# Designing a minibinder for a Catonella DUF1934 protein

The target is a DUF1934 domain-containing protein from Catonella.

Target sequence: MNKNVKVSLSSYQKTDSGAEEIKVSAPGTYSLINGRHFVKYNEKTDDGKENKVLLKFEEKLLEMTKSGEAASTLVFEEGIKTEGSYRTPFGAFIITTDTKKLDVKIGKKNIFINLEYKLAIDGEFVADCKIYIELMF

Starting binder: GVTEEEVERLAAIADFVAGDRIIGFPMDVYLMELARRLMEEVKDKDPEIYRLLKELYEKLLEEHERRQNR

Co-folded model of the target and the binder:
Amino acid sequence: MNKNVKVSLSSYQKTDSGAEEIKVSAPGTYSLINGRHFVKYNEKTDDGKENKVLLKFEEKLLEMTKSGEAASTLVFEEGIKTEGSYRTPFGAFIITTDTKKLDVKIGKKNIFINLEYKLAIDGEFVADCKIYIELMF
Amino acid sequence: GVTEEEVERLAAIADFVAGDRIIGFPMDVYLMELARRLMEEVKDKDPEIYRLLKELYEKLLEEHERRQNR
Repeated sequence: MNKNVKVSLSSYQKTDSGAEEIKVSAPGTYSLINGRHFVKYNEKTDDGKENKVLLKFEEKLLEMTKSGEAASTLVFEEGIKTEGSYRTPFGAFIITTDTKKLDVKIGKKNIFINLEYKLAIDGEFVADCKIYIELMF
Repeated sequence: GVTEEEVERLAAIADFVAGDRIIGFPMDVYLMELARRLMEEVKDKDPEIYRLLKELYEKLLEEHERRQNR
């Protein structure tokens, strides 16, 4: 059963080259199947195209898949280093996320997700990251 | 070793991520550090590849700074 949801996401990244904060607000759809939460929404890239985003999550596990001209899959499991990918037409990269915090709070009209992790690309540490997501029904 | 074809591929990736980037994914920072390390690897071995990598690095840095100043 699908419900409409408003997705509000803020992403903070700190690299050796500085810090960046990115905010996304978009309508999406939500479903709950066998204890797993599924959220779909679109986000705009810098050139005005769209990526399709799929969030799959449980209390201690979250997978974020983005599909467009590039594609990425990030997997977050609290206290664990997990492997994902970032793919372009010119090559693919192995992404490692070292998840320090994954907190999922489910309320009556909202779901809040608080995620903190370290990001590495092909084995090289690149960024300390925080993602905060609010799903509003 | 680093070949001209590999540098061309990295430049294509750099151009791709500059124009069509997945939001919140710091590929430009990674590519800058990769280019710097490859420059060190070829510095005393292949001056032409070194020059191509330096051009790539400088392009990435310019684009990164432009984005940071917006």

All structures here are predictions, and every reported effect on binding comes from a computed interface score rather than an experiment.

## Trial 1: F16W and R21E

With F16W in helix 1 and R21E in the following loop, the binder is far inferior by the score, so the starting sequence remains the working design. W16 keeps the old phenylalanine's packing against target E69, A70, T88, P89 and F90, and adds Y86. R21 had formed salt bridges with target E20 and D46, whereas E21 puts a negative charge beside D46. Turning attraction into repulsion is a plausible cost.

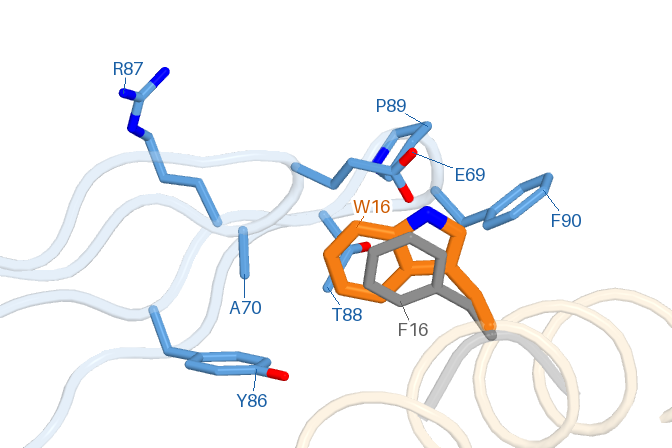
F16W near target E69, A70, Y86 and F90, with the old side chain gray, the new one orange and target residues blue. The close-ups each come from a single predicted structure, whose polar contacts are dashed; the text counts only contacts that most of the models share.

## Trial 2: H64N and R67D

These two helix 3 substitutions are inferior by the score and are dropped. H64 rested against target S17, but N64 finds no lasting partner. R67 only grazed target E20, while D67 sits near the like-charged D46, which probably repels it. Helix 2 also loses some contacts.

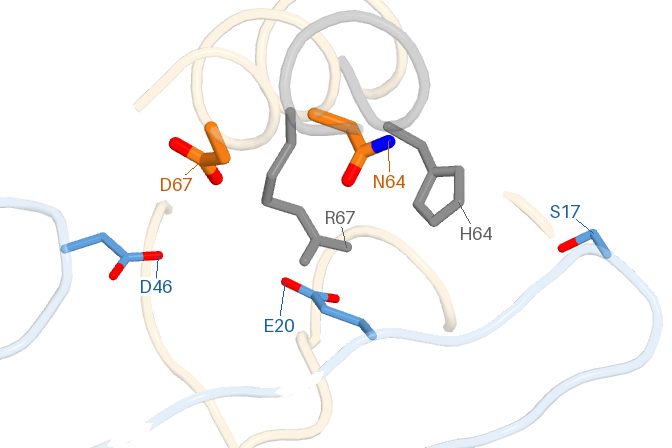
R67D and H64N with target S17, E20 and D46.

## Trial 3: R9F and Y30L

Combining R9F in helix 1 with Y30L in helix 2 gives a far inferior score, and neither is kept. R9 gave a hydrogen bond to the target F90 backbone; phenylalanine cannot, and instead packs against F90, G91 and F93. L30 retains target I121 and gains L119, but loses the tyrosine's contacts with F93, E124 and V126. The whole binder shifts, which makes the cause hard to locate.

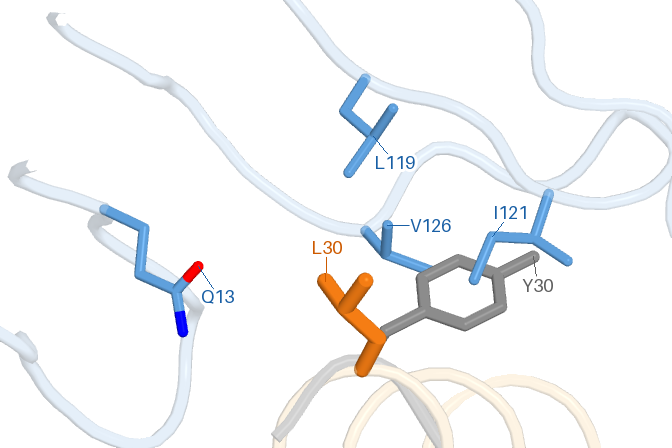
Y30L near target Q13, L119, I121 and V126, with the old binder laid onto the new pose.

## Trial 4: I22Q and P26L

I22Q in the loop and P26L in helix 2 make a binder that is far superior by the score, and it becomes the working design. Binder I22 hardly reached target K66, whereas Q22 lies against the target's own I22. L26 keeps the proline's contacts with target Q13, L119 and V126 but leaves T15. Between them, binder F25 moves from target L74 and Y86 to Q13 and T15, and binder I23 now meets Y86. The gain may come from this repacking as a whole.

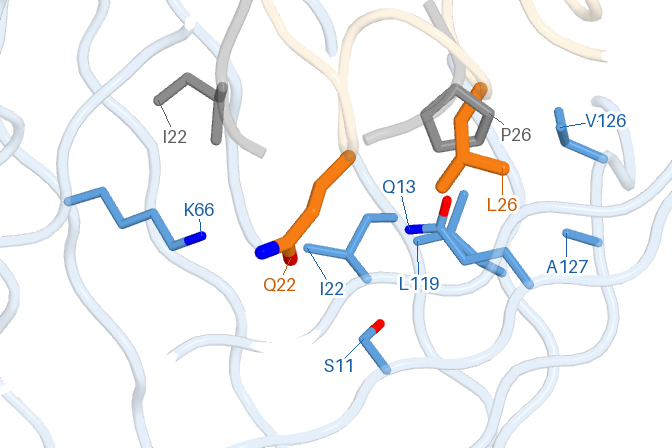
P26L and I22Q with target Q13, I22, K66, L119 and V126.

## Trial 5: F16W and R21N

Paired this time with R21N, F16W is inferior by the score, and the working design stands. W16 reaches the same target residues as phenylalanine. N21 trades the salt bridge with target E20 for hydrogen bonds to the K44 and D46 backbones. Both tryptophan variants fall behind, hinting that the larger ring fits poorly, though each also removes R21.

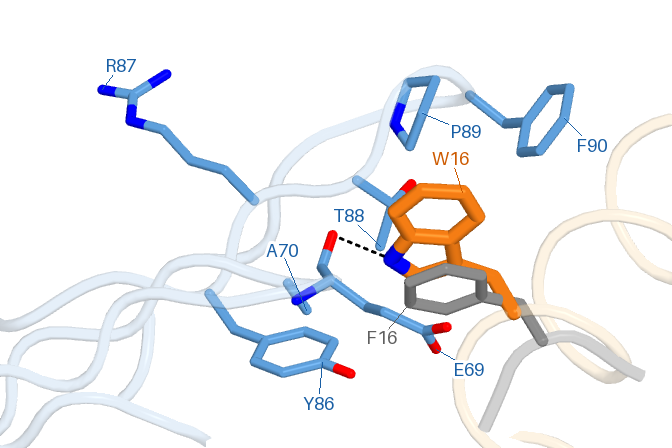
F16W beside target E69, A70, T88, P89 and F90.

## Trial 6: R9L and Q22N

The score rates R9L with Q22N inferior, so both are discarded. L9 still packs against target F90 but, like phenylalanine earlier, cannot hydrogen bond to its backbone. The shorter N22 leaves target I22 and bonds to E43. The repeated loss at position 9 suggests that arginine's hydrogen bond is useful.

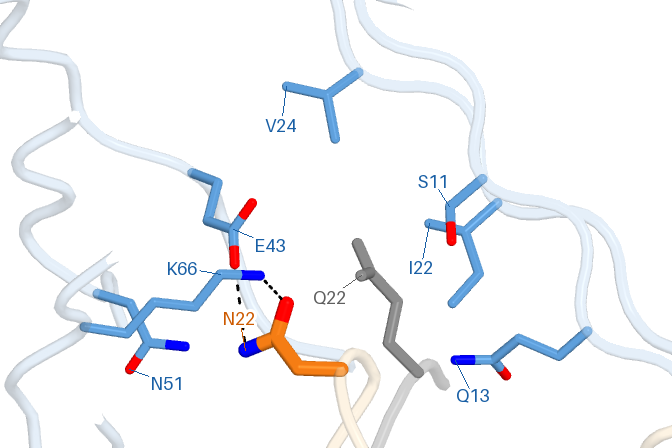
Q22N with target Q13, I22, E43 and K66.

## Trial 7: L26M and R70Y

L26M, together with R70Y at the binder's C-terminus, proves inferior by the score and is not retained. M26 preserves leucine's contacts and adds target A127. Y70 gives up a salt bridge with target D46 without finding a steady replacement, and binder H64 leaves target S17. The losses at this end of the binder seem the likelier cause.

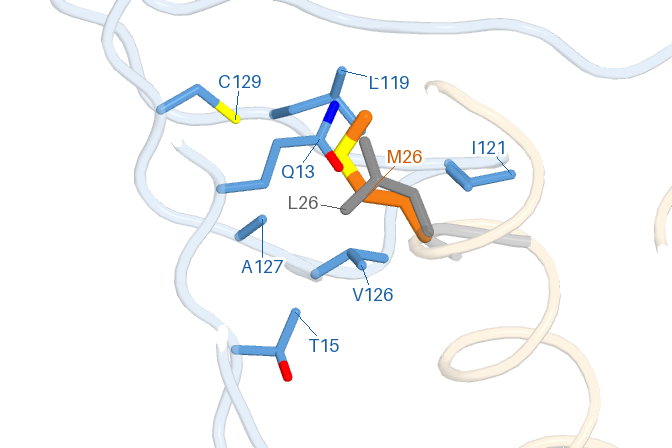
L26M among target Q13, L119, V126 and A127.

## Trial 8: F16V and E33R

F16V with E33R in helix 2 is superior by the score, and both enter the working design. The compact V16 still packs against target E69, A70, T88 and F90, giving up only P89. Binder D20 now packs against and hydrogen bonds to target Y86. E33 had no stable partner, whereas R33 forms salt bridges with target D16 and E124 and bonds to the F125 backbone. A better fit at 16 and a better charge match at 33 could each contribute.

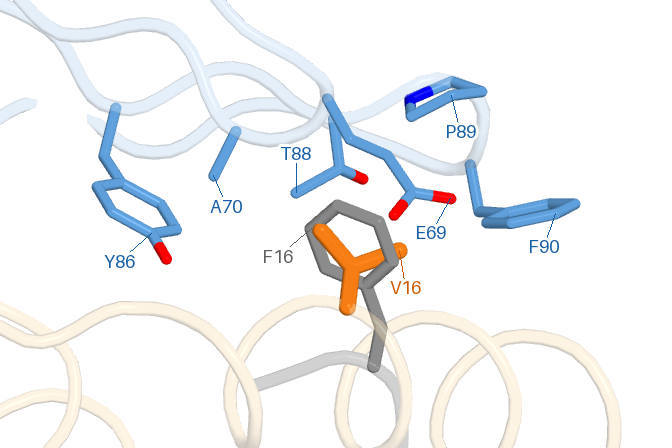
F16V with target E69, A70, Y86, T88 and F90.

## Trial 9: A12G and Y30H

A12G in helix 1 and Y30H yield an inferior score and are set aside. Without alanine's methyl group, position 12 scarcely reaches target F90, and glycine also tends to destabilize helices. H30 keeps target F93 and I121 and hydrogen bonds to E124, where tyrosine had packed. The glycine is therefore the more obvious suspect.

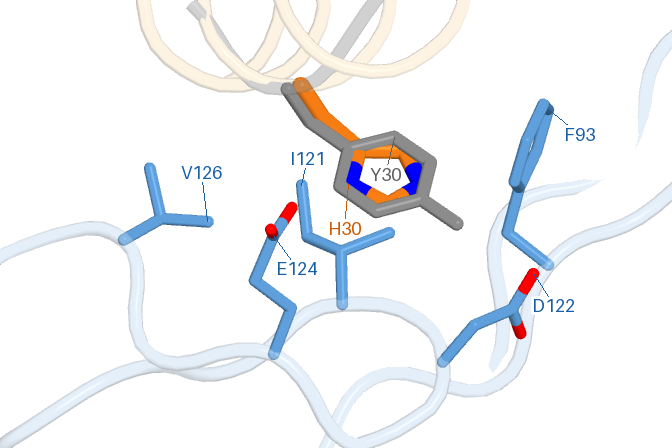
Y30H near target F93, I121 and E124.

## Trial 10: V29L and R67I

With V29L in helix 2 and R67I, the binder is inferior by the score, leaving the working design unchanged. V29 touched both target T15 and V126, but L29 holds only T15, and binder F25 loses that threonine. I67 packs against target E20, yet removes a positive charge from an acidic neighborhood. Either the poorer fit or the missing charge could be responsible.

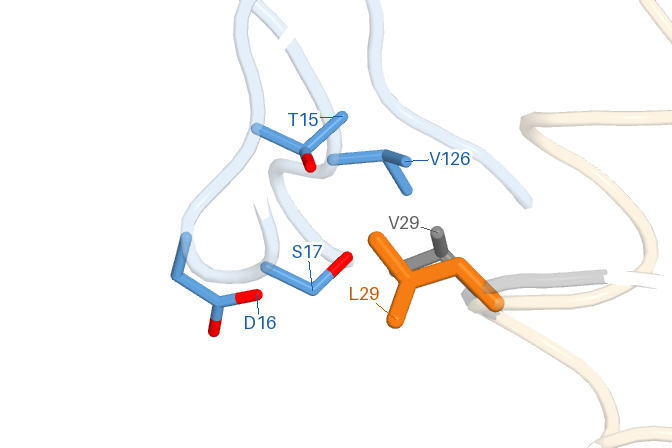
V29L beside target T15 and V126.

## Trial 11: L26P and R33Q

L26P and R33Q leave the score about level and are not adopted. The restored proline exchanges target L119 for T15. Q33 replaces both salt bridges and the backbone hydrogen bond with one hydrogen bond to target D16. Unless the two effects cancel, neither L26 nor R33 is essential here, which suggests that Q22 and V16 matter in the earlier gains.

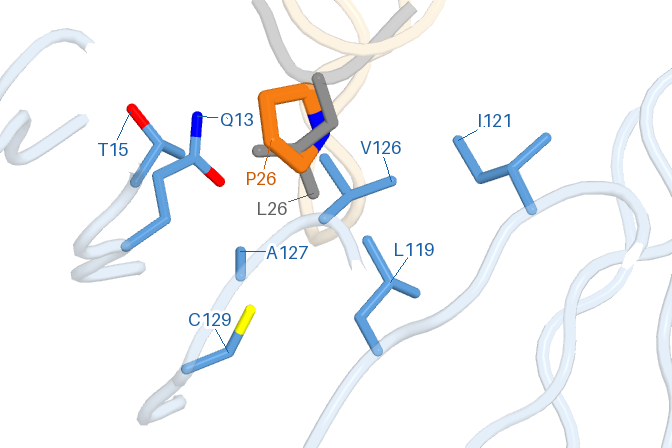
L26P with target Q13, T15, L119, V126 and A127.

## Trial 12: A18K and F25K

Lysines at position 18 in helix 1 and position 25 in helix 2 are inferior by the score, and neither carries forward. K18, like the alanine, only brushes target D46. F25 lay across target Q13, T15, G18, A19 and E20, while K25 contacts only E20. Its new salt bridge apparently cannot replace the broad coverage of a ring.

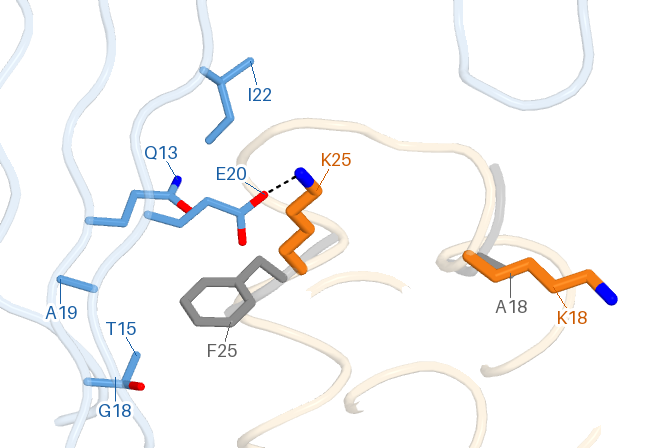
F25K and A18K with target Q13, T15, G18, A19 and E20.

## Trial 13: H64E and Q68S

The score is essentially unchanged by H64E and Q68S in helix 3, so the working design stays. H64 had hydrogen bonded to the target S17 backbone, and Q68 had packed against G18 and bonded to the A19 backbone. Both replacements make only glancing contact, so those interactions appear to contribute little.

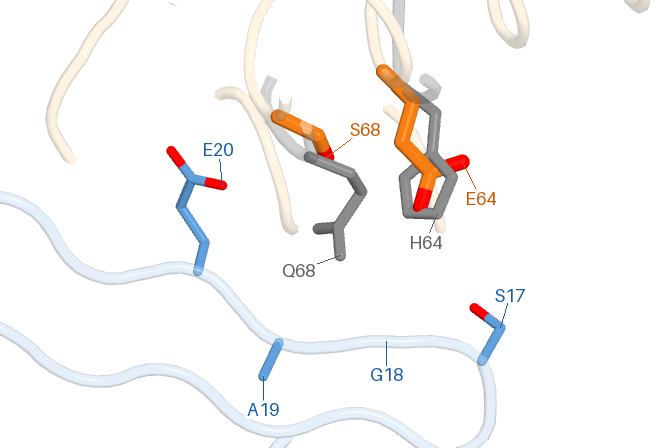
Q68S and H64E near target S17, G18, A19 and E20.

## Trial 14: H64F and Q68I

H64F with Q68I is comparable by the score and is not taken up. F64 packs against target S17 instead of bonding to it, and I68 barely reaches A19. These positions seem to tolerate nonpolar as well as polar side chains.

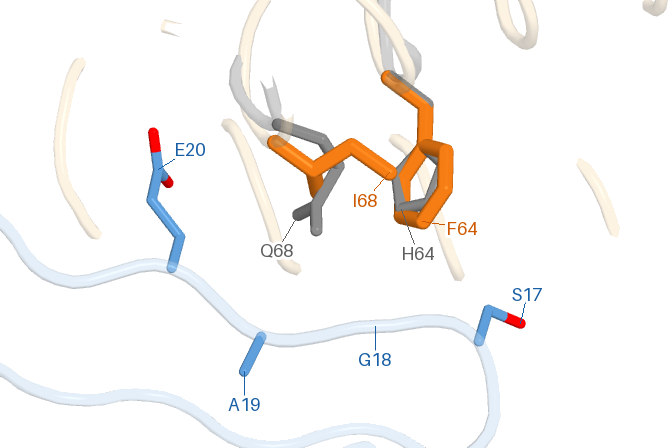
Q68I and H64F near target S17, G18 and A19.

## Trial 15: Q22D and F25W

Q22D and F25W score about the same as the working design, which is retained. D22 keeps the backbone hydrogen bond to target Q13, adds a side-chain bond to it, packs against target I22 and forms a salt bridge with K66. W25 covers the same residues as phenylalanine, consistent with a preference for an aromatic ring. Binder H64 and Q68 lose hydrogen bonds, but the contacts do not clearly explain the lack of gain.

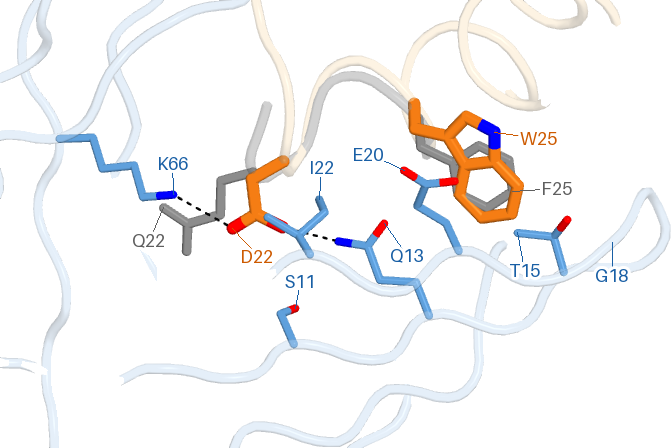
F25W and Q22D with target Q13, T15, E20, I22 and K66.

## Trial 16: R21N and Q68N

R21N and Q68N make no real difference to the score and are left out. R21, by now packing against target I22 and D46 without a salt bridge, becomes an asparagine that only skims the surface. N68 keeps the bond to the target A19 backbone but loses G18. That N21 is tolerated here points toward W16 as the burden in trial 5, although the background differs.

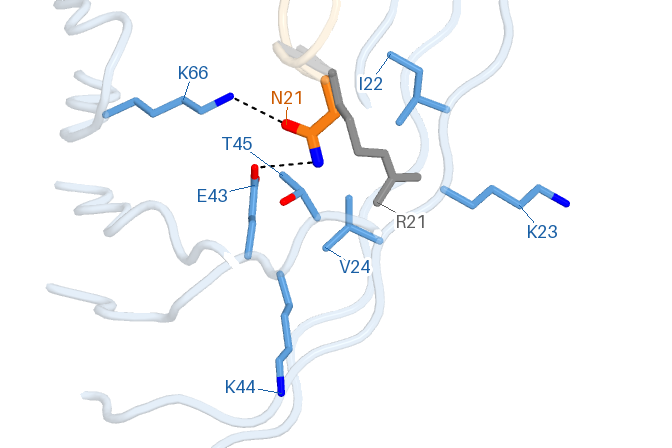
R21N near target I22, E43 and K66.

## Trial 17: Y30A and R67K

Y30A with R67K is on a par by the score, and the working design is kept. A30 retains target I121 but loses F93 and E124. K67 preserves the positive charge at the fringe of target E20 and D46. The tyrosine ring thus looks dispensable, which shifts suspicion in trials 3 and 9 toward R9F and A12G.

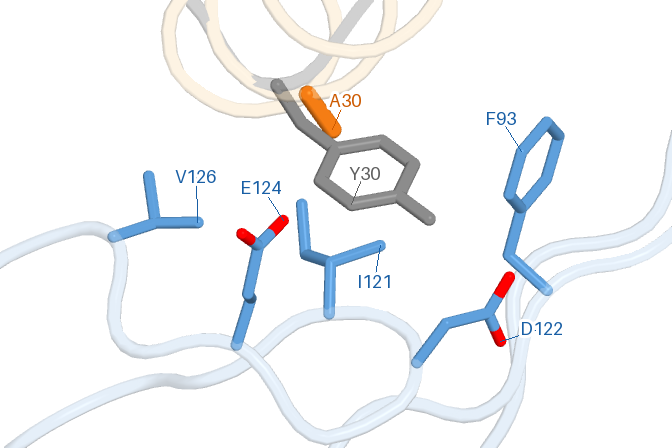
Y30A with target F93, I121 and E124.

## What the target asks of a binder

The best design comes from trial 8 and carries F16V, I22Q, P26L and E33R. It is far superior to the start by the score, with a confidently predicted interface.

Final binder: GVTEEEVERLAAIADVVAGDRQIGFLMDVYLMRLARRLMEEVKDKDPEIYRLLKELYEKLLEEHERRQNR

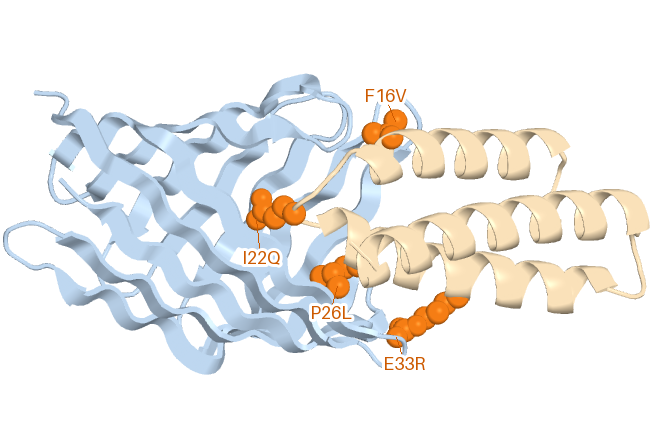
The final complex, with the target pale blue, the binder pale orange and side chains that differ from the start as orange spheres.

Because substitutions came in pairs, preferences at single positions are inferences. The predictions favor a helix 1 that fits closely around target F90, using binder R9 as a hydrogen-bond donor and A12, I13 and a compact V16 for packing. Binder I23 and M27, never varied, supply nonpolar contact with target L74, Y86, F93 and I121.

Along the target's Q13 to E20 stretch and V126, the predictions favor an aromatic ring at binder position 25, leucine or proline at 26 and valine at 29. Glutamine or aspartate suits 22. Arginine or glutamine at 33 can engage target D16, and positive charge at 67 and 70 appears to suit target E20 and D46. Positions 30, 64 and 68 look tolerant.

The lower-scoring designs argue against acidic residues at binder positions 21 and 67, close to target D46. They also caution against tryptophan at 16, nonpolar replacements for R9, glycine at 12 and lysine in place of the ring at 25.